Nanobody design against a BACK domain-containing protein

The target was a BACK domain-containing protein from Sulfolobaceae: MELCQRCNKREAKYIVGGRRLCETCARDEIVKRVRKEIHNSKMFSFKDKVVIIVPDNLNQLAEILSQIVGKACYTCKLQIDKVNIKTEINTDSNINDYIWKIIMYSKSLADYKVKILPFPSNFFLAYLLYSVSTKDYSYINYVTSYKLLSDGTRFFIPLYSISLLELNAFGEIKEISFNDEIFDAIFRWVNTQLAENYELFHTFIASTSLFNSARCKSCDAFIESGEYCARCKRTLTSPFPPY

The starting nanobody, numbered sequentially rather than by an antibody scheme, was: QVQLQESGGGLVQPGGSLRLSCAASGFPFGDFNMYWVRQAPEKGLEWVSTITAIEDKTYYKDSVKGRFTVSRDNAKNTLYLQMNSLKPEDAAQYYCAKIDYSNYDPGKITIDSLYRGQGTQVTVSS

The two are predicted to dock like this:
């Protein structure tokens, strides 16, 4: 039996920050990490109205995220709502279309000061590798803990630096699929790597990257030229019917 | 919360004109395509017109081309539909609408999936 490396009293059951911790200490370390990020970013004010965006495939993470933010900013007295988004990827779409839908939906929620996204570090490392593999860097500038769009839309990604392995302290996390064959393959590999080397995320992020490209005025995607990315231009210059 | 409030409907004779307005709030109006749809009694929803977020491109159902003009004022968050040469078949409840991206599927966009206001009644009678 190995004792918790923080309290030295309870059995170590989880890995957080490379340490073996009991459930109580593991959860507390994660909450403390999110609290620090909230404080450093000045993310919330007292009684702010905020919303967690819940993609179909991330319901479990969104529930865990809600618990963590609630504890991390207890004194903020936030009004935290949740909204679901259907994120099915079909034969003509990929992970970038998934991200685009989330951005566009989030922009329509202007009554909420902050849109909170339930993506863990595994997602962002996978997206970085996906971008290199496909040579499509559209949303690599969303590999961050917070983002402000030109229209005032504000994203917070409190799990940005927290792995699925670490989040097991809040309950066993079921396998996640995005139904993008390439992205899912990379995501599964990343999940294995972050389980064995928790510092891998920081290494890849620190070694990034080249990002002084033009930005889409609507979704902030990287573009080579012009004012709008292909996704926004295709959608936002086309008639609705016939579709 | 997204709010769309239509106004300007009423009773008009065939050949007459009406101008519908839609006051929008709760979202960055200029970043979204806006639509006019209509519903006659005991009929399904019917697309009427689109004005796009990028380049303000306008599109019309064939039966209203040349008679209806859609426009927007992004500074006032207002969508307009100028309806001229009205016909009895134009009588309907008219709705201002936008795409609901919470259930968006680019291969399966349906008129029923649009977020709509309460509508404004247009009646055309001799």
């Amino acid at each position: 039996m190995e004792l918790c490396q923080r309290c030295n009293k309870r059995e170590a059951k989880y890995i957080v920050g490379g340490r073996r911790l009991c459930e109580t200490c593991a959860r507390d370390e994660i909450v403390k990490r999110v609290r620090k990020e909230i404080h450093n970013s000045k993310m919330f004010s007292f009684k702010d109205k905020v919303v967690i965006i819940v993609p179909d495939n991330l319901n479990q993470l969104a529930e865990i995220l809600s618990q963590i933010v609630g504890k991390a900013c207890y004194t903020c007295k936030l009004q935290i709502d949740k909204v679901n988004i259907k994120t099915e990827i079909n034969t003509d779409s990929n992970i970038n279309d998934y991200i685009w839908k989330i951005i566009m939906y989030s922009k329509s929620l202007a009554d909420y000061k902050v849109k909170i996204l339930p993506f863990p570090s595994n997602f962002f490392l996978a997206y970085l590798l996906y971008s290199v593999s496909t040579k499509d860097y559209s949303y690599i500038n969303y590999v961050t803990s917070y983002k402000l769009l030109s229209d005032g839309t504000r994203f917070f990604i409190p799990l940005y630096s927290i792995s699925l392995l670490e989040l097991n302290a809040f309950g066993e996390i079921k396998e996640i699929s995005f139904n993008d064959e390439i992205f899912d393959a990379i995501f599964r590999w990343v999940n294995t790597q972050l389980a064995e080397n928790y510092e891998l995320f920081h290494t890849f992020i620190a070694s990034t990257s080249l990002f002084n490209s033009a930005r889409c005025k609507s979704c902030d995607a990287f573009i080579e030229s012009g004012e709008y990315c292909a996704r926004c231009k295709r959608t936002l210059t086309s008639p609705f019917p016939p579709y | 919360q997204v709010q769309l409030q239509e106004s300007g409907g009423g009773l008009v004779q065939p050949g007459g004109s009406l101008r519908l307005s839609c006051a929008a709030s709760g979202f960055p109006f200029g970043d979204f395509n806006m639509y006019w749809v209509r519903q006659a009694p005991e009929k399904g929803l019917e697309w009427v017109s689109t004005i796009t977020a990028i380049e303000d491109k306008t599109y019309y159902k064939d039966s209203v081309k040349g008679r209806f003009t859609v426009s927007r004022d992004n500074a006032k968050n207002t969508l307009y539909l100028q309806m001229n040469s009205l016909k009895p078949e134009d009588a309907a409840q008219y709705y201002c609408a936008k795409i609901d991206y919470s259930n968006y599927d680019p291969g399966k966009i349906t008129i029923d999936s649009l977020y709509r206001g309460q509508g404004t009644q247009v009646t055309v009678s001799s």

All structures and binding outcomes described here were computed, not measured.

Trial 1 made the mutations N103->F/G107->F in the binder's CDR3. N103 had only grazed target K86, and G107 had no lasting contact. Judged against the starting design, the variant's predicted hold on the target was looser. F103 found no partner, F107 lay against target D92, and binder Y104 stopped packing against target K101. A phenyl ring beside a carboxylate may have been a poor match, though neither mutation was tried alone.

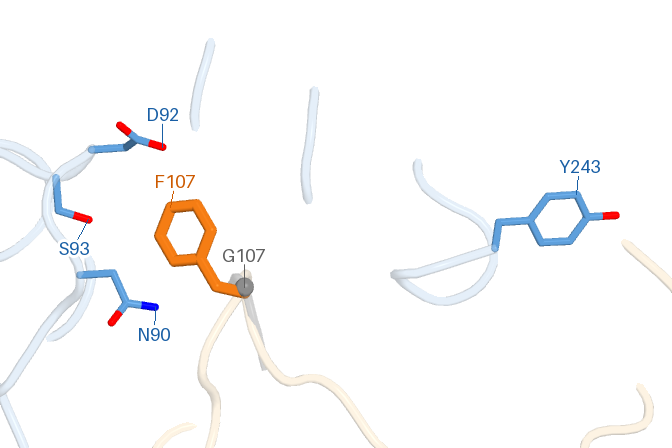
G107->F near target N90, D92, S93 and Y243, with the old side chain gray, the new one orange and target residues blue. Here and below, any dashes link polar atoms that lie close in one sampled model; the text goes by what most predictions agree on, which may be fewer bonds.

Trial 2 made I109->D in CDR3, where the isoleucine had rested against target F240. The variant was predicted to bind better and became the working design. D109 made no stable contact, and binder Y104 lost its packing with target W100 and K101. The contacts did not explain the gain, although aspartate may have suited a loop position facing solvent.

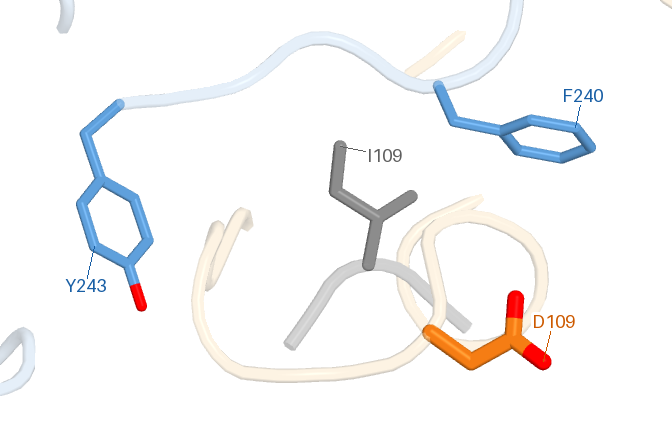
I109->D with target F240 and Y243.

Trial 3 made F32->W in CDR1, where the phenylalanine had sat against target helix residues M104, K107 and S108. Following this mutation, the modelled complex showed severely impaired binding. The binder could not be placed reliably, perhaps because the larger indole did not fit against the helix.

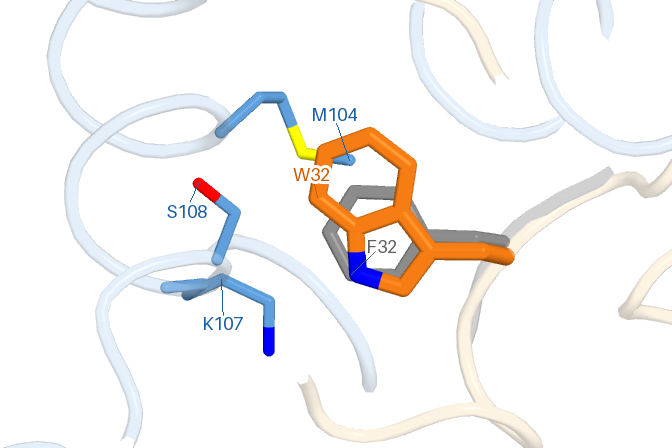
F32->W with target M104, K107 and S108.

Trial 4 made P28->L/Y104->F. In CDR1, P28 had touched target K107. In CDR3, Y104 had hydrogen-bonded through its backbone to target K101 and through its hydroxyl to the backbone of target P241. The pair improved predicted binding and joined I109->D in the working design. L28 packed against target K107 and D151 and formed a backbone hydrogen bond with K107, while F104 kept the K101 bond and met target F240. Binder V2 reached target S108, though binder F32 and W47 left target M104 and F240, respectively. Replacing proline frees a backbone amide, which may have helped, but neither mutation could be credited separately.

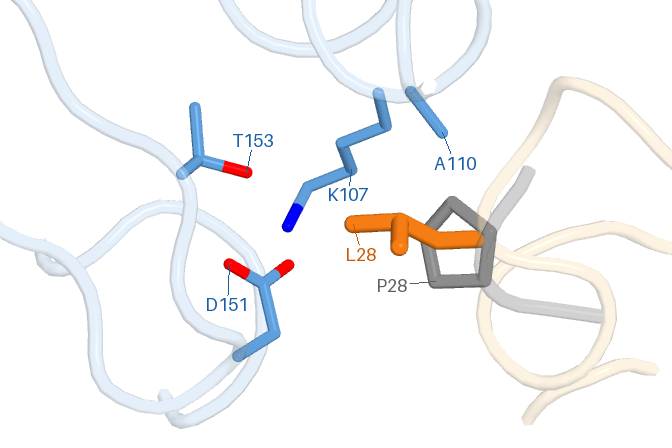
P28->L with target K107, A110, D151 and T153.

Trial 5 made T52->N in CDR2, where the threonine had packed against target L236 and T237. Compared with the working design, the variant's predicted hold was much looser. N52 kept that packing and hydrogen-bonded to both residues' backbones, but binder I54 lost its backbone bond to target L236. The new side-chain bonds may have displaced a more valuable main-chain pairing.

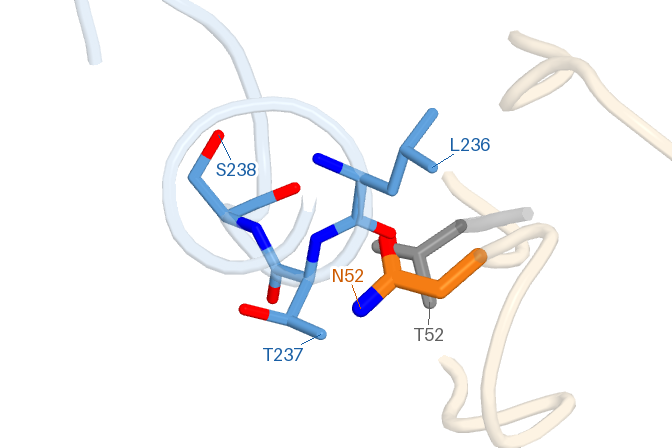
T52->N with target L236, T237 and S238.

Trial 6 made Y101->A/S102->P in CDR3. Y101 had lain against target W100, M104 and Y105, while S102 had touched target Y105 and shared a backbone hydrogen bond with target K86. The variant was predicted to bind far worse, and no trustworthy arrangement of the complex emerged. Alanine removes the ring and proline cannot donate a backbone hydrogen bond, so either could have been responsible.

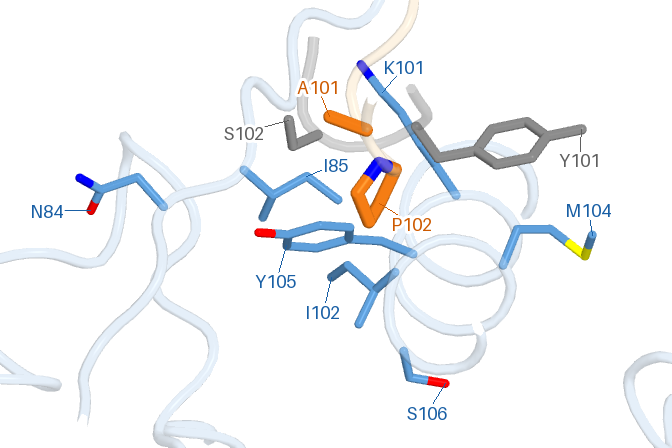
Y101->A/S102->P, overlaid on the earlier design's pose, with target I85, K101, M104 and Y105.

Trial 7 made Y101->R alone, replacing the same ring against target W100, M104 and Y105. After this mutation, the complex showed greatly impaired binding in the prediction, and the binder's position was uncertain. A flexible, charged side chain probably could not stand in for tyrosine on this largely hydrophobic patch.

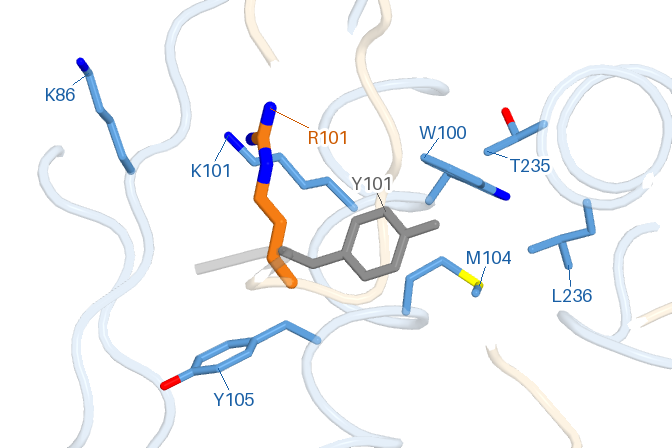
Y101->R, overlaid on the earlier design's pose, with target W100, K101, M104 and Y105.

Trial 8 made L28->E/N33->H in CDR1. L28 had contacted target K107 and D151, while N33 had touched target L236 and hydrogen-bonded to the backbones of target T235 and S238. Together the mutations sharply worsened expected binding and left no dependable model of the interface. Glutamate may have been repelled by D151, or histidine may have been too bulky for the asparagine's site.

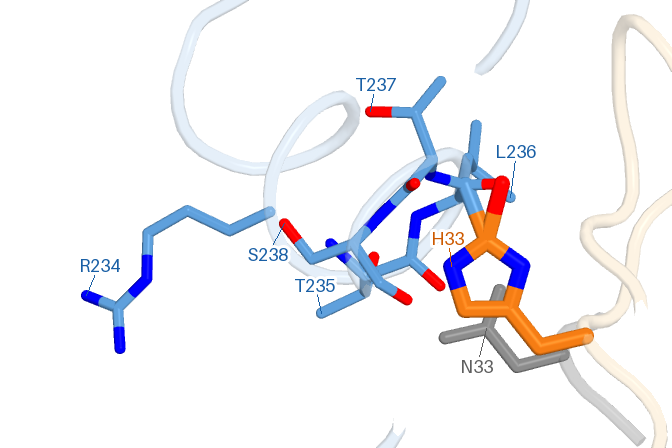
N33->H with target T235, L236, T237 and S238.

Trial 9 made I99->L in CDR3, where the isoleucine had touched target F240. Against the working design, the variant's computed hold was far looser. L99 had no persistent target contact, and binder V2 and L28 parted from target S108 and K107, respectively. Such distant losses suggested that isoleucine's branching helped set how the binder sat.

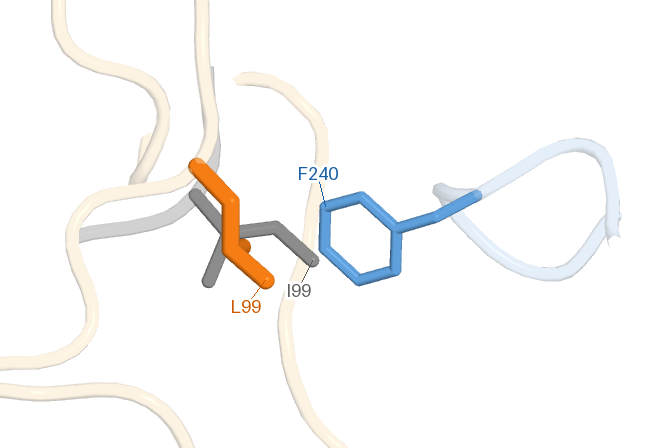
I99->L with target F240.

Trial 10 made D31->E/T52->E. In CDR1, D31 had formed a salt bridge with target K107 while lying near the like charge of target D151. T52 had rested on target L236 and T237. The variant was predicted to bind much worse, and its contacts could not be assigned with confidence. As with asparagine, glutamate may have fitted poorly where the compact threonine sat, though E31 could also have contributed.

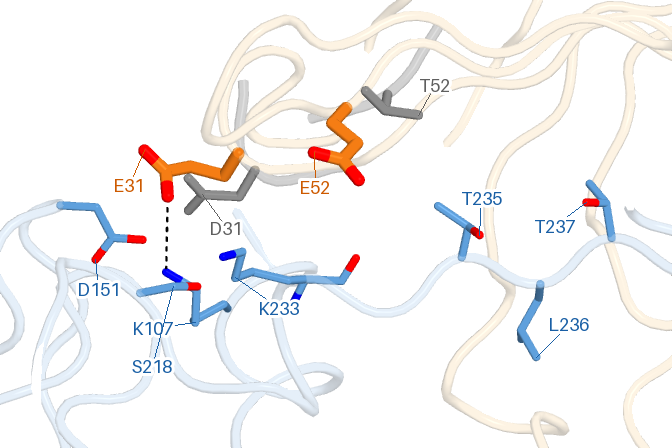
D31->E/T52->E with target K107, D151, L236 and T237.

Trial 11 made P106->F in CDR3, where the proline had only brushed target F240. Following this mutation, the modelled complex showed improved binding, and F106 was carried into the working design. The ring packed against target S93, D97, W100 and P242. Binder Y35 traded its contact with target F240 for a hydrogen bond to the backbone of target P239, binder W47 regained F240, and binder T110 bonded to the backbone of target P241. The phenylalanine probably filled unused space between the target's helix and its C-terminal tail.

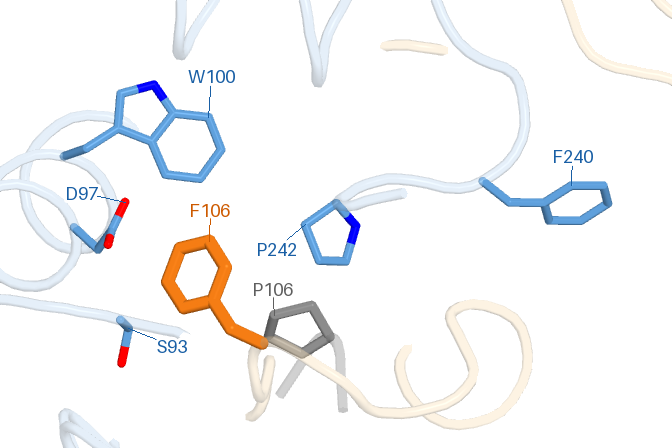
P106->F with target S93, D97, W100, F240 and P242.

Trial 12 made L28->N/A53->V. L28 had packed against target K107 and D151, with a backbone bond to K107, and A53 in CDR2 had touched target L236. This combination greatly worsened predicted binding. N28 replaced the packing with side-chain hydrogen bonds to the same residues. V53 still met L236, but binder T52 no longer did. Polar bonds may have been a poor exchange for leucine's packing, or valine may have crowded its neighbour.

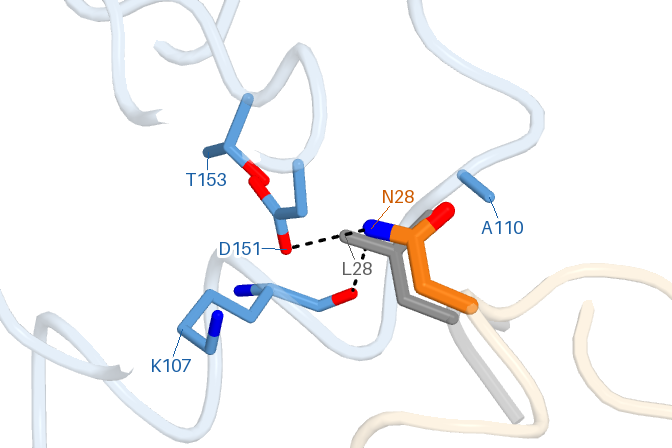
L28->N with target K107, A110, D151 and T153.

Trial 13 made N33->S/S102->A. N33 had bonded to the backbones of target T235 and S238 and touched target L236, while S102 had contacted target K86 and Y105. Relative to the working design, the variant's predicted hold was much weaker. S33 bonded to the backbones of T235 and L236 but lost the S238 bond and the packing. A102 kept the serine's contacts and added target I85, while binder L28 left target K107. The shorter side chain at position 33 seemed the likelier cause, but it was not isolated.

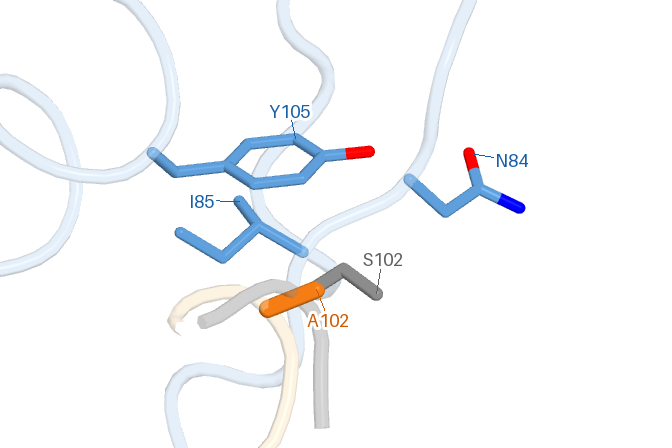
S102->A with target N84, I85 and Y105.

Trial 14 made Y101->F, removing only the hydroxyl from the ring against target W100, M104 and Y105. The variant was computed to bind far worse. F101 kept all of that packing, so the local contacts did not explain the drop. Binder V2 and L28 again lost target S108 and K107, suggesting that the hydroxyl might have helped position the binder.

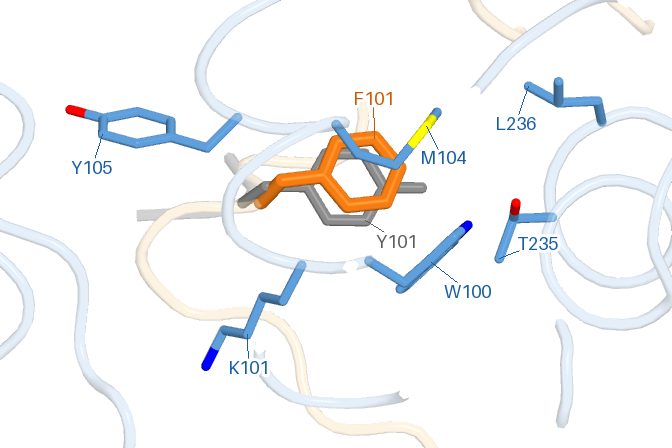
Y101->F with target W100, M104, Y105, T235 and L236.

Trial 15 made T110->S in CDR3, where the threonine had hydrogen-bonded to the backbone of target P241. Afterwards, the complex showed essentially unchanged predicted binding, and the working design kept T110. S110 only skimmed P241, while binder Y35 shifted from target P239 to F240 and P241, which may have compensated.

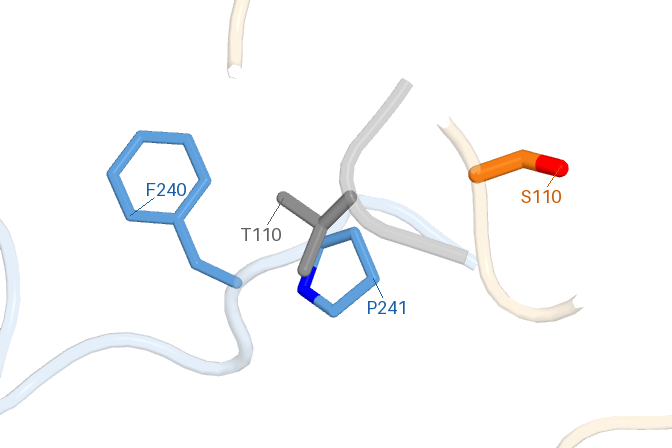
T110->S with target F240 and P241.

The best design overall carried P28->L/Y104->F/P106->F/I109->D and was predicted to bind far better than the start, with a confidently modelled interface. Its sequence was: QVQLQESGGGLVQPGGSLRLSCAASGFLFGDFNMYWVRQAPEKGLEWVSTITAIEDKTYYKDSVKGRFTVSRDNAKNTLYLQMNSLKPEDAAQYYCAKIDYSNFDFGKDTIDSLYRGQGTQVTVSS

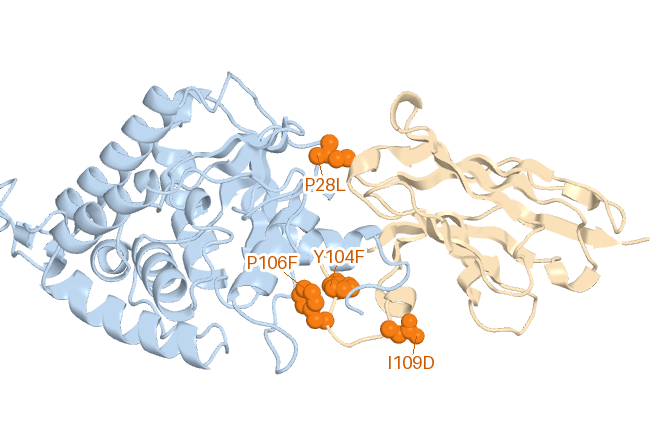
The final complex, with the target pale blue, the binder pale orange and the side chains that differ from the start as orange spheres.

The predictions favored a binder that held both the target's helix around W100 to S108 and its C-terminal stretch from T235 to Y243. On the helix, they favored tyrosine specifically at binder position 101, phenylalanine over tryptophan at 32, and a phenyl ring at 106 spanning helix and tail. Leucine at 28, against target K107 and D151, was favored together with phenylalanine at binder position 104. Along the tail, the preferred binder residues were the beta-branched T52 and I99, with N33, I54 and Y59 hydrogen-bonding to the target's backbone. Binder position 109 did better with aspartate than isoleucine, and 110 accepted threonine or serine.

The predictions argued against replacing binder Y101, enlarging F32 or reshaping T52 and I99. On evidence from paired mutations only, they also disfavored polar residues at 28, replacements for N33, and phenylalanines at 103 and 107. Neither a conservative substitution nor an added hydrogen bond was a safe route to better predicted binding.